# A nanobody against a Herbaspirillum CHAD domain

The binder covers a mostly helical surface of a CHAD domain-containing protein from Herbaspirillum. The patch runs from Gly16 to Arg34 and takes in Gln44, Lys46, Ala47 and Ala50. Nonpolar Val23, Val24 and Ile30 lie among charged Glu19, Asp31 and Arg34.

Target sequence: MERRRALLDSLVALKGAHEQATVVLSGIMIDAVRASKGSGAVPQVKAMRAYRKAIKTLKIQCLQVEMVLAELDKPGLPE

Starting nanobody: QVQLVESGGGLVQAGDSLRLSCAASGRTFSTYAMGWFRQALGKEREFVAVIISSFDKTYYTDSVKGRFTISRDNAKNTVYLQMNSLKPEDTAVYYCARVPNLFLRDDKIHVADPYWGQGTQVTVSS

Predicted starting complex, target first:
């Protein structure tokens, strides 16, 4: 039970990190499209910095899930 | 899953201001993008505003630009919609939403797979 809860929690965190990275990139793309049509400013440099930070977080969450999965593979542990 | 609880709706006169609040809670941490939608009687739910908190980028539907302001308090996991210069056509149920993604279609902002709250009624009489 505790180990399955840990897996679920880690996957939820991973999904959250993925959503964060995705929505930041989408905002960059929206701004780029609008700028190309003359209806908005170009994407800001800080948006790319936010995306880079979101990617770093996503990598950390991937590693967290990997560690939890490796623990579930160990002999002698239920579940 | 995120549980979203809207508050702050009510009956007001045209020209008045209201501030809506949305507290995000539940098992999962809410995303860094949160938004507001509204649904008037007999109409489809429409996008109002969204904030991408990681760099404070906001987008608004054209009819509310300059009058409505979306903001958030990250410490309280709460999103606000400040509505100024309210008009009768702003009358609707307002829904807070978690916004996993968004995109541009026909120069309008669309939200993919939003996760909704229960809504709060805003009524603006003339």
């Amino acid at each position: 039970m505790e180990r399955r809860r840990a897996l679920l929690d880690s996957l939820v965190a991973l999904k959250g990190a993925h959503e964060q990275a995705t929505v930041v990139l989408s905002g960059i793309m929206i701004d780029a499209v609008r700028a190309s049509k003359g209806s908005g400013a170009v994407p800001q440099v800080k948006a790319m910095r936010a995306y880079r930070k979101a990617i770093k977080t996503l990598k950390i969450q991937c590693l967290q899930v990997e560690m939890v999965l490796a623990e579930l593979d160990k002999p002698g542990l239920p579940e | 899953q995120v549980q979203l609880v809207e508050s702050g709706g009510g009956l007001v006169q045209a020209g008045d201001s209201l501030r809506l609040s949305c507290a995000a809670s539940g098992r999962t941490f809410s995303t860094y993008a949160m938004g507001w939608f509204r649904q008037a009687l007999g109409k489809e739910r429409e996008f109002v505003a969204v904030i991408i908190s990681s760099f404070d980028k906001t987008y608004y539907t054209d009819s509310v630009k300059g009058r409505f302001t979306i903001s958030r308090d990250n410490a309280k996991n709460t999103v606000y919609l400040q509505m100024n210069s309210l008009k009768p056509e702003d009358t609707a149920v307002y829904y807070c939403a978690r916004v996993p993604n968004l995109f541009l279609r026909d120069d309008k902002i669309h939200v993919a797979d939003p996760y909704w709250g229960q809504g709060t009624q805003v009524t603006v009489s003339s």

Nothing here is measured: the structures are predicted, and each outcome rests on a computed score for the interface. Numbering is sequential along each chain, with no antibody scheme. Replacements are always in the binder, and target residues are marked as such. Each design is built on and compared with the reference, the best design so far.

## Design 1

Q: What comes of aspartate in place of both Tyr59 and Ile109?

A: The design is far inferior by the score, with no reliable pose. In the reference, both residues rest on target Ile30, and Tyr59 hydrogen-bonds to target Asp31 and the Gly27 backbone. Aspartates probably suit neither the nonpolar Ile30 nor the acidic Asp31.

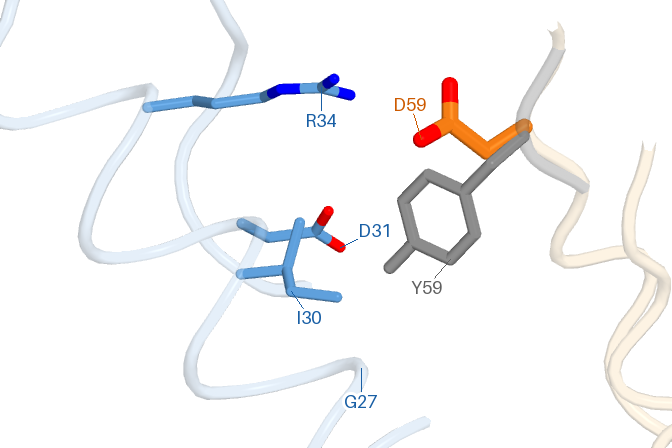
Aspartate in place of Tyr59, overlaid on the reference pose near target Gly27, Ile30 and Asp31, with the old side chain gray, the new orange and target residues blue. In every panel, a dashed line is a polar contact in that particular model; the description keeps to bonds found in a majority of the models.

## Design 2

Q: What about phenylalanine in place of Tyr32, leucine of Ile52, threonine of Ser54 and asparagine of Tyr59?

A: By the score, this is much inferior, and its placement is uncertain. Tyr32 ordinarily meets target Gln20, and Ile52 target Val23. Asparagine may be too short to reproduce Tyr59's bonds, though any of the four could contribute.

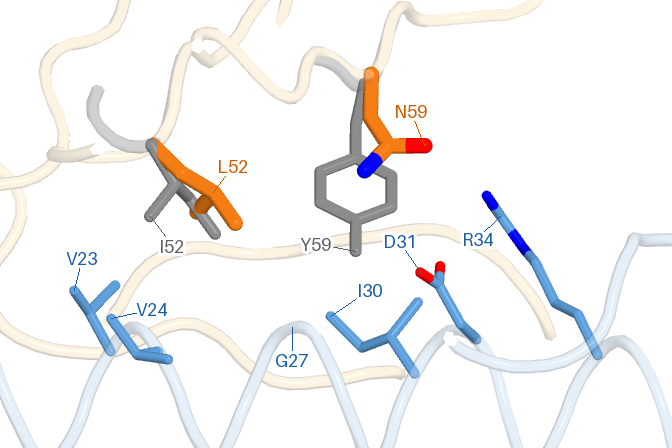
Asparagine 59 and leucine 52, overlaid on the reference pose near target Val23, Gly27 and Asp31.

## Design 3

Q: How does the binder fare with leucine in place of Ser54, histidine of Leu102 and glutamine of Leu104?

A: It is greatly inferior by the score, without a dependable complex. In CDR3, Leu102 normally covers target Val23 and Ile30, and Leu104 target Val33 and Arg34. Polar substitutes plausibly match this largely greasy stretch poorly.

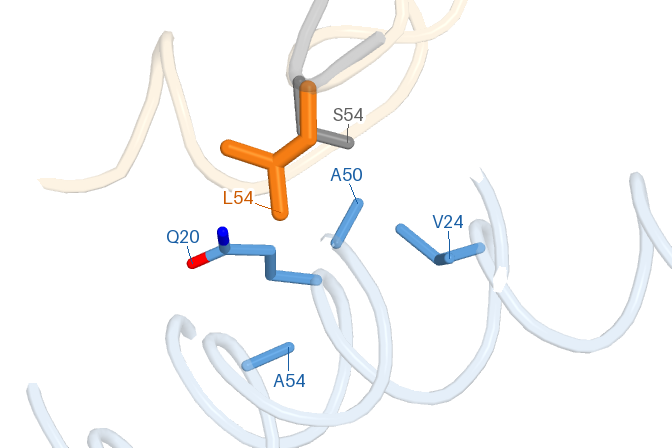
Leucine 54, overlaid on the reference pose near target Gln20, Val24 and Ala50.

## Design 4

Q: What follows from histidine in place of Asn101, methionine of Leu104 and valine of Ile109?

A: The result is inferior by the score. Histidine loses Asn101's hydrogen bond to target Ser26, and the shorter valine only grazes target Ile30. Methionine keeps the contacts with target Val33 and Arg34 and adds Ile30, so it seems the least likely cause.

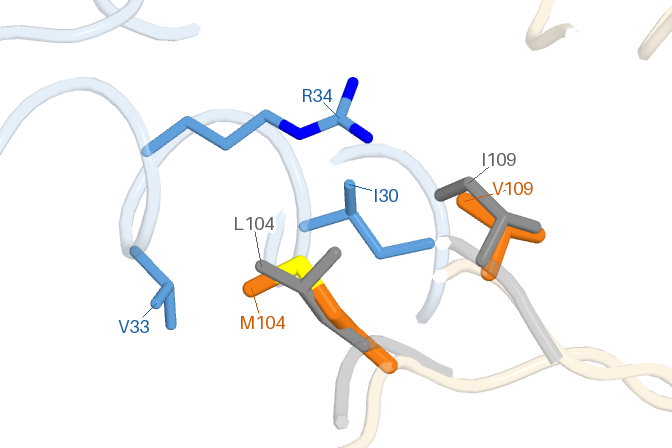
Methionine 104 and valine 109 beside target Ile30, Val33 and Arg34.

## Design 5

Q: And valine in place of Arg27, asparagine of both Ser54 and Tyr59, and threonine of Leu102?

A: The score marks this as far inferior, and no clear pose emerges. Arg27 has no lasting target contact to lose. Shortening Tyr59 and Leu102, which both cover target Ile30, is a likelier explanation.

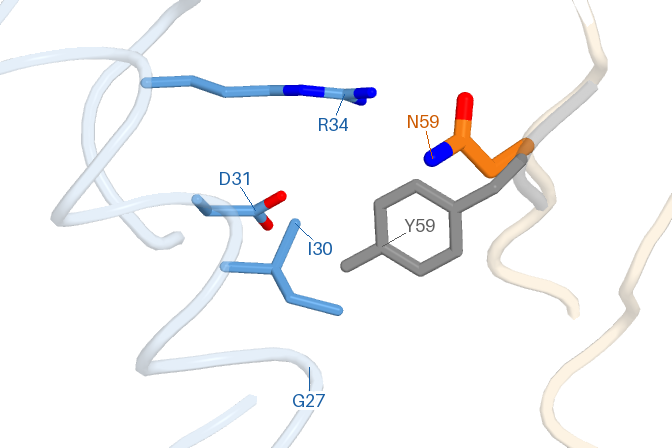
Asparagine 59, overlaid on the reference pose near target Gly27, Ile30 and Asp31.

## Design 6

Q: What happens with phenylalanine in place of Tyr32 and tryptophan of both Asn101 and Phe103?

A: This combination is inferior by the score. Tryptophan 101 still meets target Thr22 but drops the bond to Ser26. Position 32 loosens on target Gln20, and Ile109 leaves target Ile30. Tryptophan 103, like its predecessor, only brushes that residue, although Tyr59 gains packing against target Gly27.

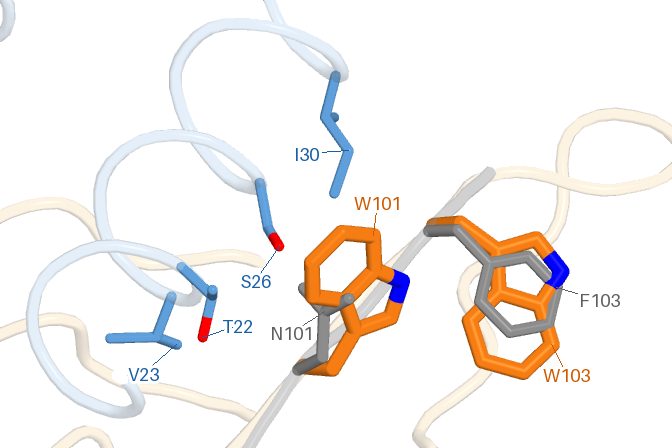
Tryptophans 101 and 103 beside target Thr22, Ser26 and Ile30.

## Design 7

Q: What is the effect of leucine in place of Ser53 and tyrosine of Phe55?

A: The pair is superior by the score and is carried into the new reference. Tyrosine keeps the CDR2 ring against target Val24, Lys46, Ala47 and Ala50, while position 53 still has no steady contact. Thr31 now meets target Gln20, but the contacts do not show which replacement helps.

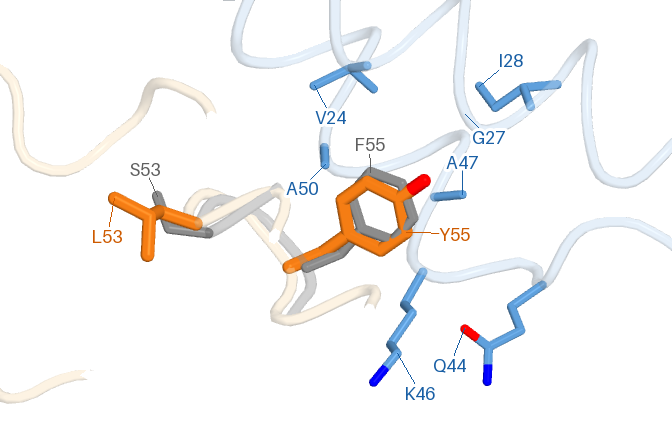
Tyrosine 55 and leucine 53 with target Val24, Lys46, Ala47 and Ala50.

## Design 8

Q: How about threonine in place of Ser54 and phenylalanine of Val99?

A: By the score, the design is inferior by a wide margin, and its pose is unresolved. Ser54 lightly touches target Gln20, Val24 and Ala50, and Val99 skims target Val23. Larger side chains may crowd these spots.

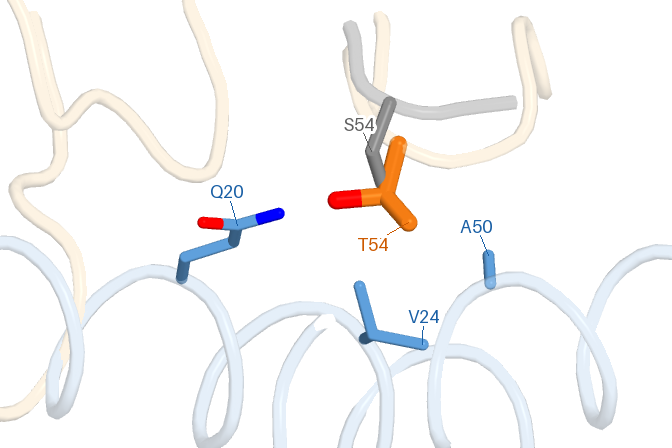
Threonine 54, overlaid on the reference pose near target Gln20, Val24 and Ala50.

## Design 9

Q: What results from isoleucine in place of Ser54, asparagine of Pro100, glycine of Phe103 and glutamate of Tyr115?

A: It comes out inferior by the score. Isoleucine settles against target Ala50, and position 100 retains target Glu19. However, Ala33, Tyr55 and Asn101 lose their packing with target Val23, Val24 and Thr22, respectively. One closer contact may come at the expense of the wider fit.

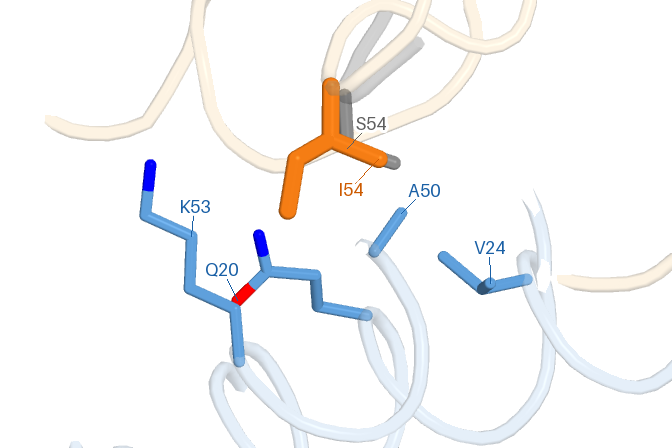
Isoleucine 54 beside target Gln20, Val24 and Ala50.

## Design 10

Q: What of methionine in place of Ser54, phenylalanine of Tyr55 and valine of Tyr59?

A: This one is far inferior by the score, with no trustworthy pose. Phenylalanine 55 already fits in the starting design, so suspicion falls on the bulkier 54 and on valine 59, which has no hydroxyl to offer target Gly27 or Asp31.

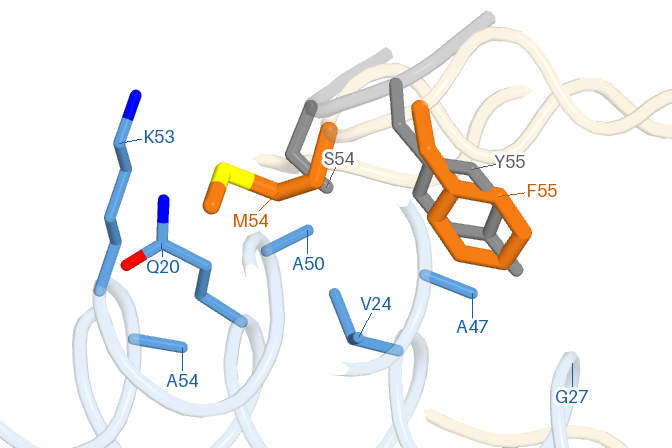
Phenylalanine 55 and methionine 54 near target Val24, Ala47 and Ala50.

## Design 11

Q: How do serine in place of both Leu53 and His110, and glycine of both Tyr55 and Asp107, perform?

A: Together they are much inferior by the score, leaving the binder's position uncertain. The glycines remove the ring lying on target Ala47 and Ala50 and the reference's salt bridge from Asp107 to target Arg34. These losses probably outweigh the changes at 53 and 110, which lack steady contacts.

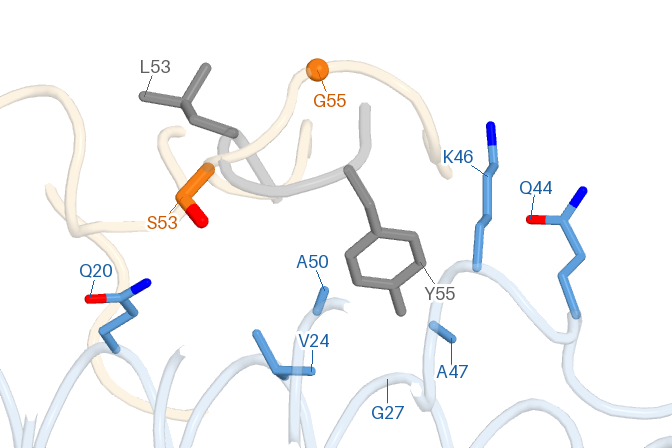
Glycine 55 and serine 53, overlaid on the reference pose near target Val24, Lys46 and Ala50.

## Design 12

Q: What about valine in place of Ile52, alanine of Tyr59 and tryptophan of Phe103?

A: The score puts this far below the reference, an inferior design with no settled pose. Valine offers target Val23 less surface, and alanine cannot form Tyr59's side-chain hydrogen bonds. Design 6 holds a pose with tryptophan 103, which points toward the two truncations.

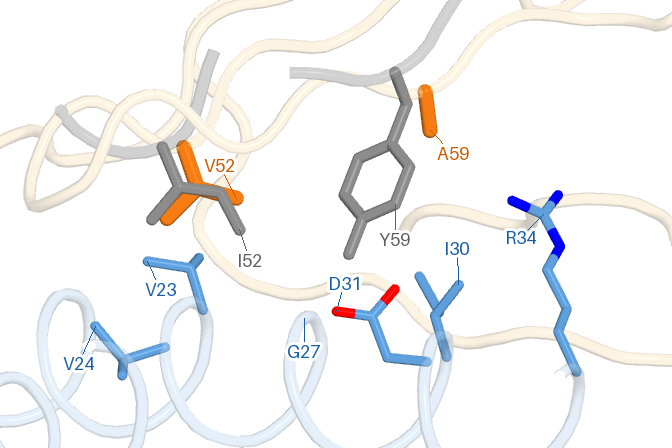
Alanine 59 and valine 52 near target Val23, Gly27, Ile30 and Asp31.

## Design 13

Q: What comes of phenylalanine in place of Tyr55, aspartate of Asn101 and tyrosine of Phe103?

A: The trio is greatly inferior by the score, and no reliable complex forms in the prediction. Asn101 ordinarily meets target Thr22 and bonds to Ser26. Aspartate keeps its shape but swaps a hydrogen-bond donor for a charge that may be costly to bury, though this is not tested alone.

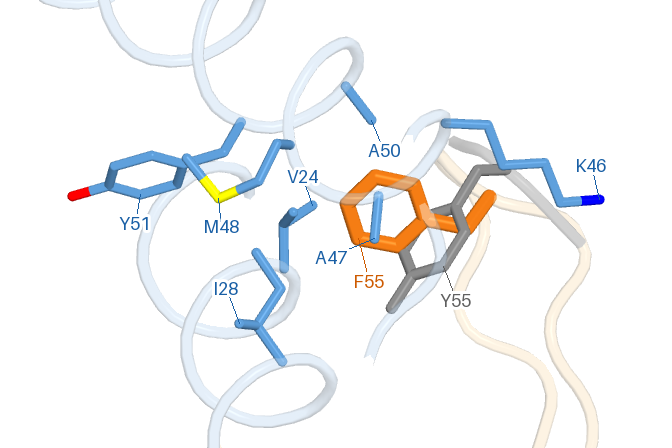
Phenylalanine 55, overlaid on the reference pose near target Val24, Lys46 and Ala47.

## Design 14

Q: What follows from leucine in place of Thr31, serine of Leu53, alanine of Ser54 and lysine of His110?

A: The design is about level with the reference by the score and is not carried forward. Position 31 still meets target Gln20, alanine keeps serine's light contacts, and 53 and 110 remain unengaged. Leucine 53 therefore seems dispensable, hinting that tyrosine matters more in design 7.

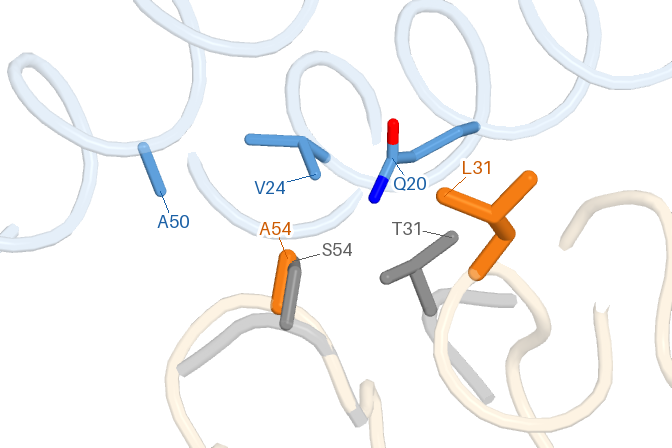
Alanine 54 and leucine 31 beside target Gln20, Val24 and Ala50.

## Design 15

Q: How does the binder fare with asparagine in place of Thr31, histidine of Pro100 and methionine of Leu102?

A: Superior by the score, it becomes the reference. Histidine keeps target Glu19 and adds a backbone-to-backbone hydrogen bond with target Val23, perhaps because it has the backbone NH that proline lacks. Methionine retains target Ser26 and Ile30 but loses Val23, and asparagine stays on target Gln20. Tyr32 now bonds to target Glu19, while Arg98 loses its salt bridge there. No single replacement can be credited.

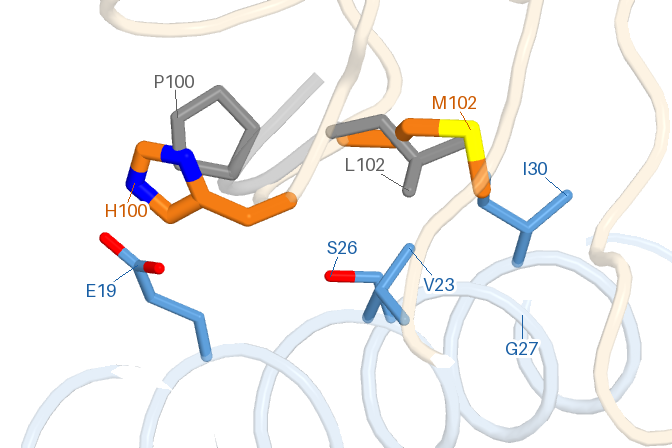
Methionine 102 and histidine 100 beside target Glu19, Val23, Ser26 and Ile30.

## Design 16

Q: And valine in place of Ala33, methionine of both Tyr55 and Val99, and tryptophan of Ile109?

A: By the score, this is far inferior, with no convincing pose. It removes the ring beside target Lys46, Ala47 and Ala50. It also enlarges two residues near target Val23 and one against Ile30, so crowding may contribute.

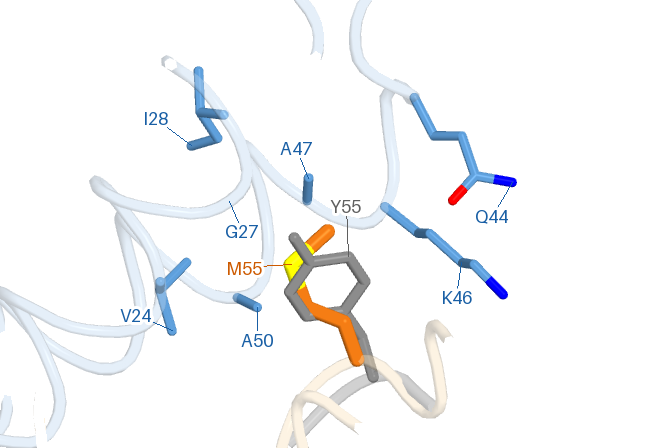
Methionine 55, overlaid on the reference pose near target Lys46, Ala47 and Ala50.

## Design 17

Q: What happens with glycine in place of Ser30, alanine of Ser54, arginine of Lys57 and isoleucine of Ala112?

A: The design is superior by the score, and all four replacements are kept. Arginine preserves the salt bridge to target Asp31, alanine stays small beside target Val24 and Ala50, and position 112 remains unengaged. Glycine grazes target Gln20, which now packs against Tyr32 and trades its packing with Asn31 for a backbone hydrogen bond. That CDR1 adjustment may help, but its share is unknown.

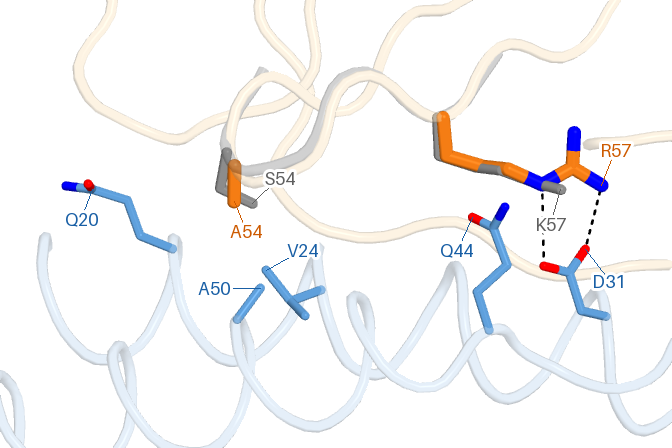
Arginine 57 and alanine 54 beside target Val24, Asp31 and Ala50.

## The resulting nanobody

Design 17 is the best overall. It is far superior to the start by the score, and its interface is predicted with confidence.

Final sequence: QVQLVESGGGLVQAGDSLRLSCAASGRTFGNYAMGWFRQALGKEREFVAVIILAYDRTYYTDSVKGRFTISRDNAKNTVYLQMNSLKPEDTAVYYCARVHNMFLRDDKIHVIDPYWGQGTQVTVSS

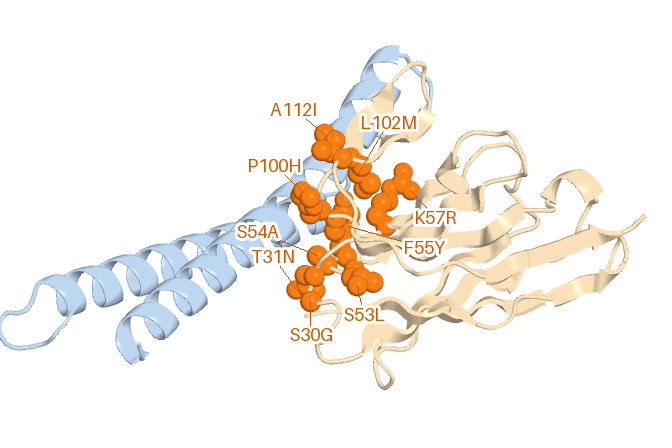
The whole final complex, target pale blue and binder pale orange, with side chains that differ from the start as orange spheres.

## What this target wants

Since replacements always come in groups, these preferences are inferences. In CDR2, the predictions favor an aromatic ring at 55, preferably tyrosine, against target Val24, Lys46, Ala47 and Ala50. They also favor a positive residue at 57 and tyrosine at 59, both engaging target Asp31.

In CDR3, they favor asparagine at 101 for target Ser26, aspartate at 107 for target Arg34, and medium-sized nonpolar side chains at 102, 104 and 109 around target Ile30. Histidine 100 and CDR1's Asn31 and Tyr32 cover the target's Glu19 and Gln20 end.

The predictions argue against shortening Tyr59, replacing Asn101, putting polar residues at 102, 104 or 109, enlarging Val99, or using anything larger than serine or alanine at 54.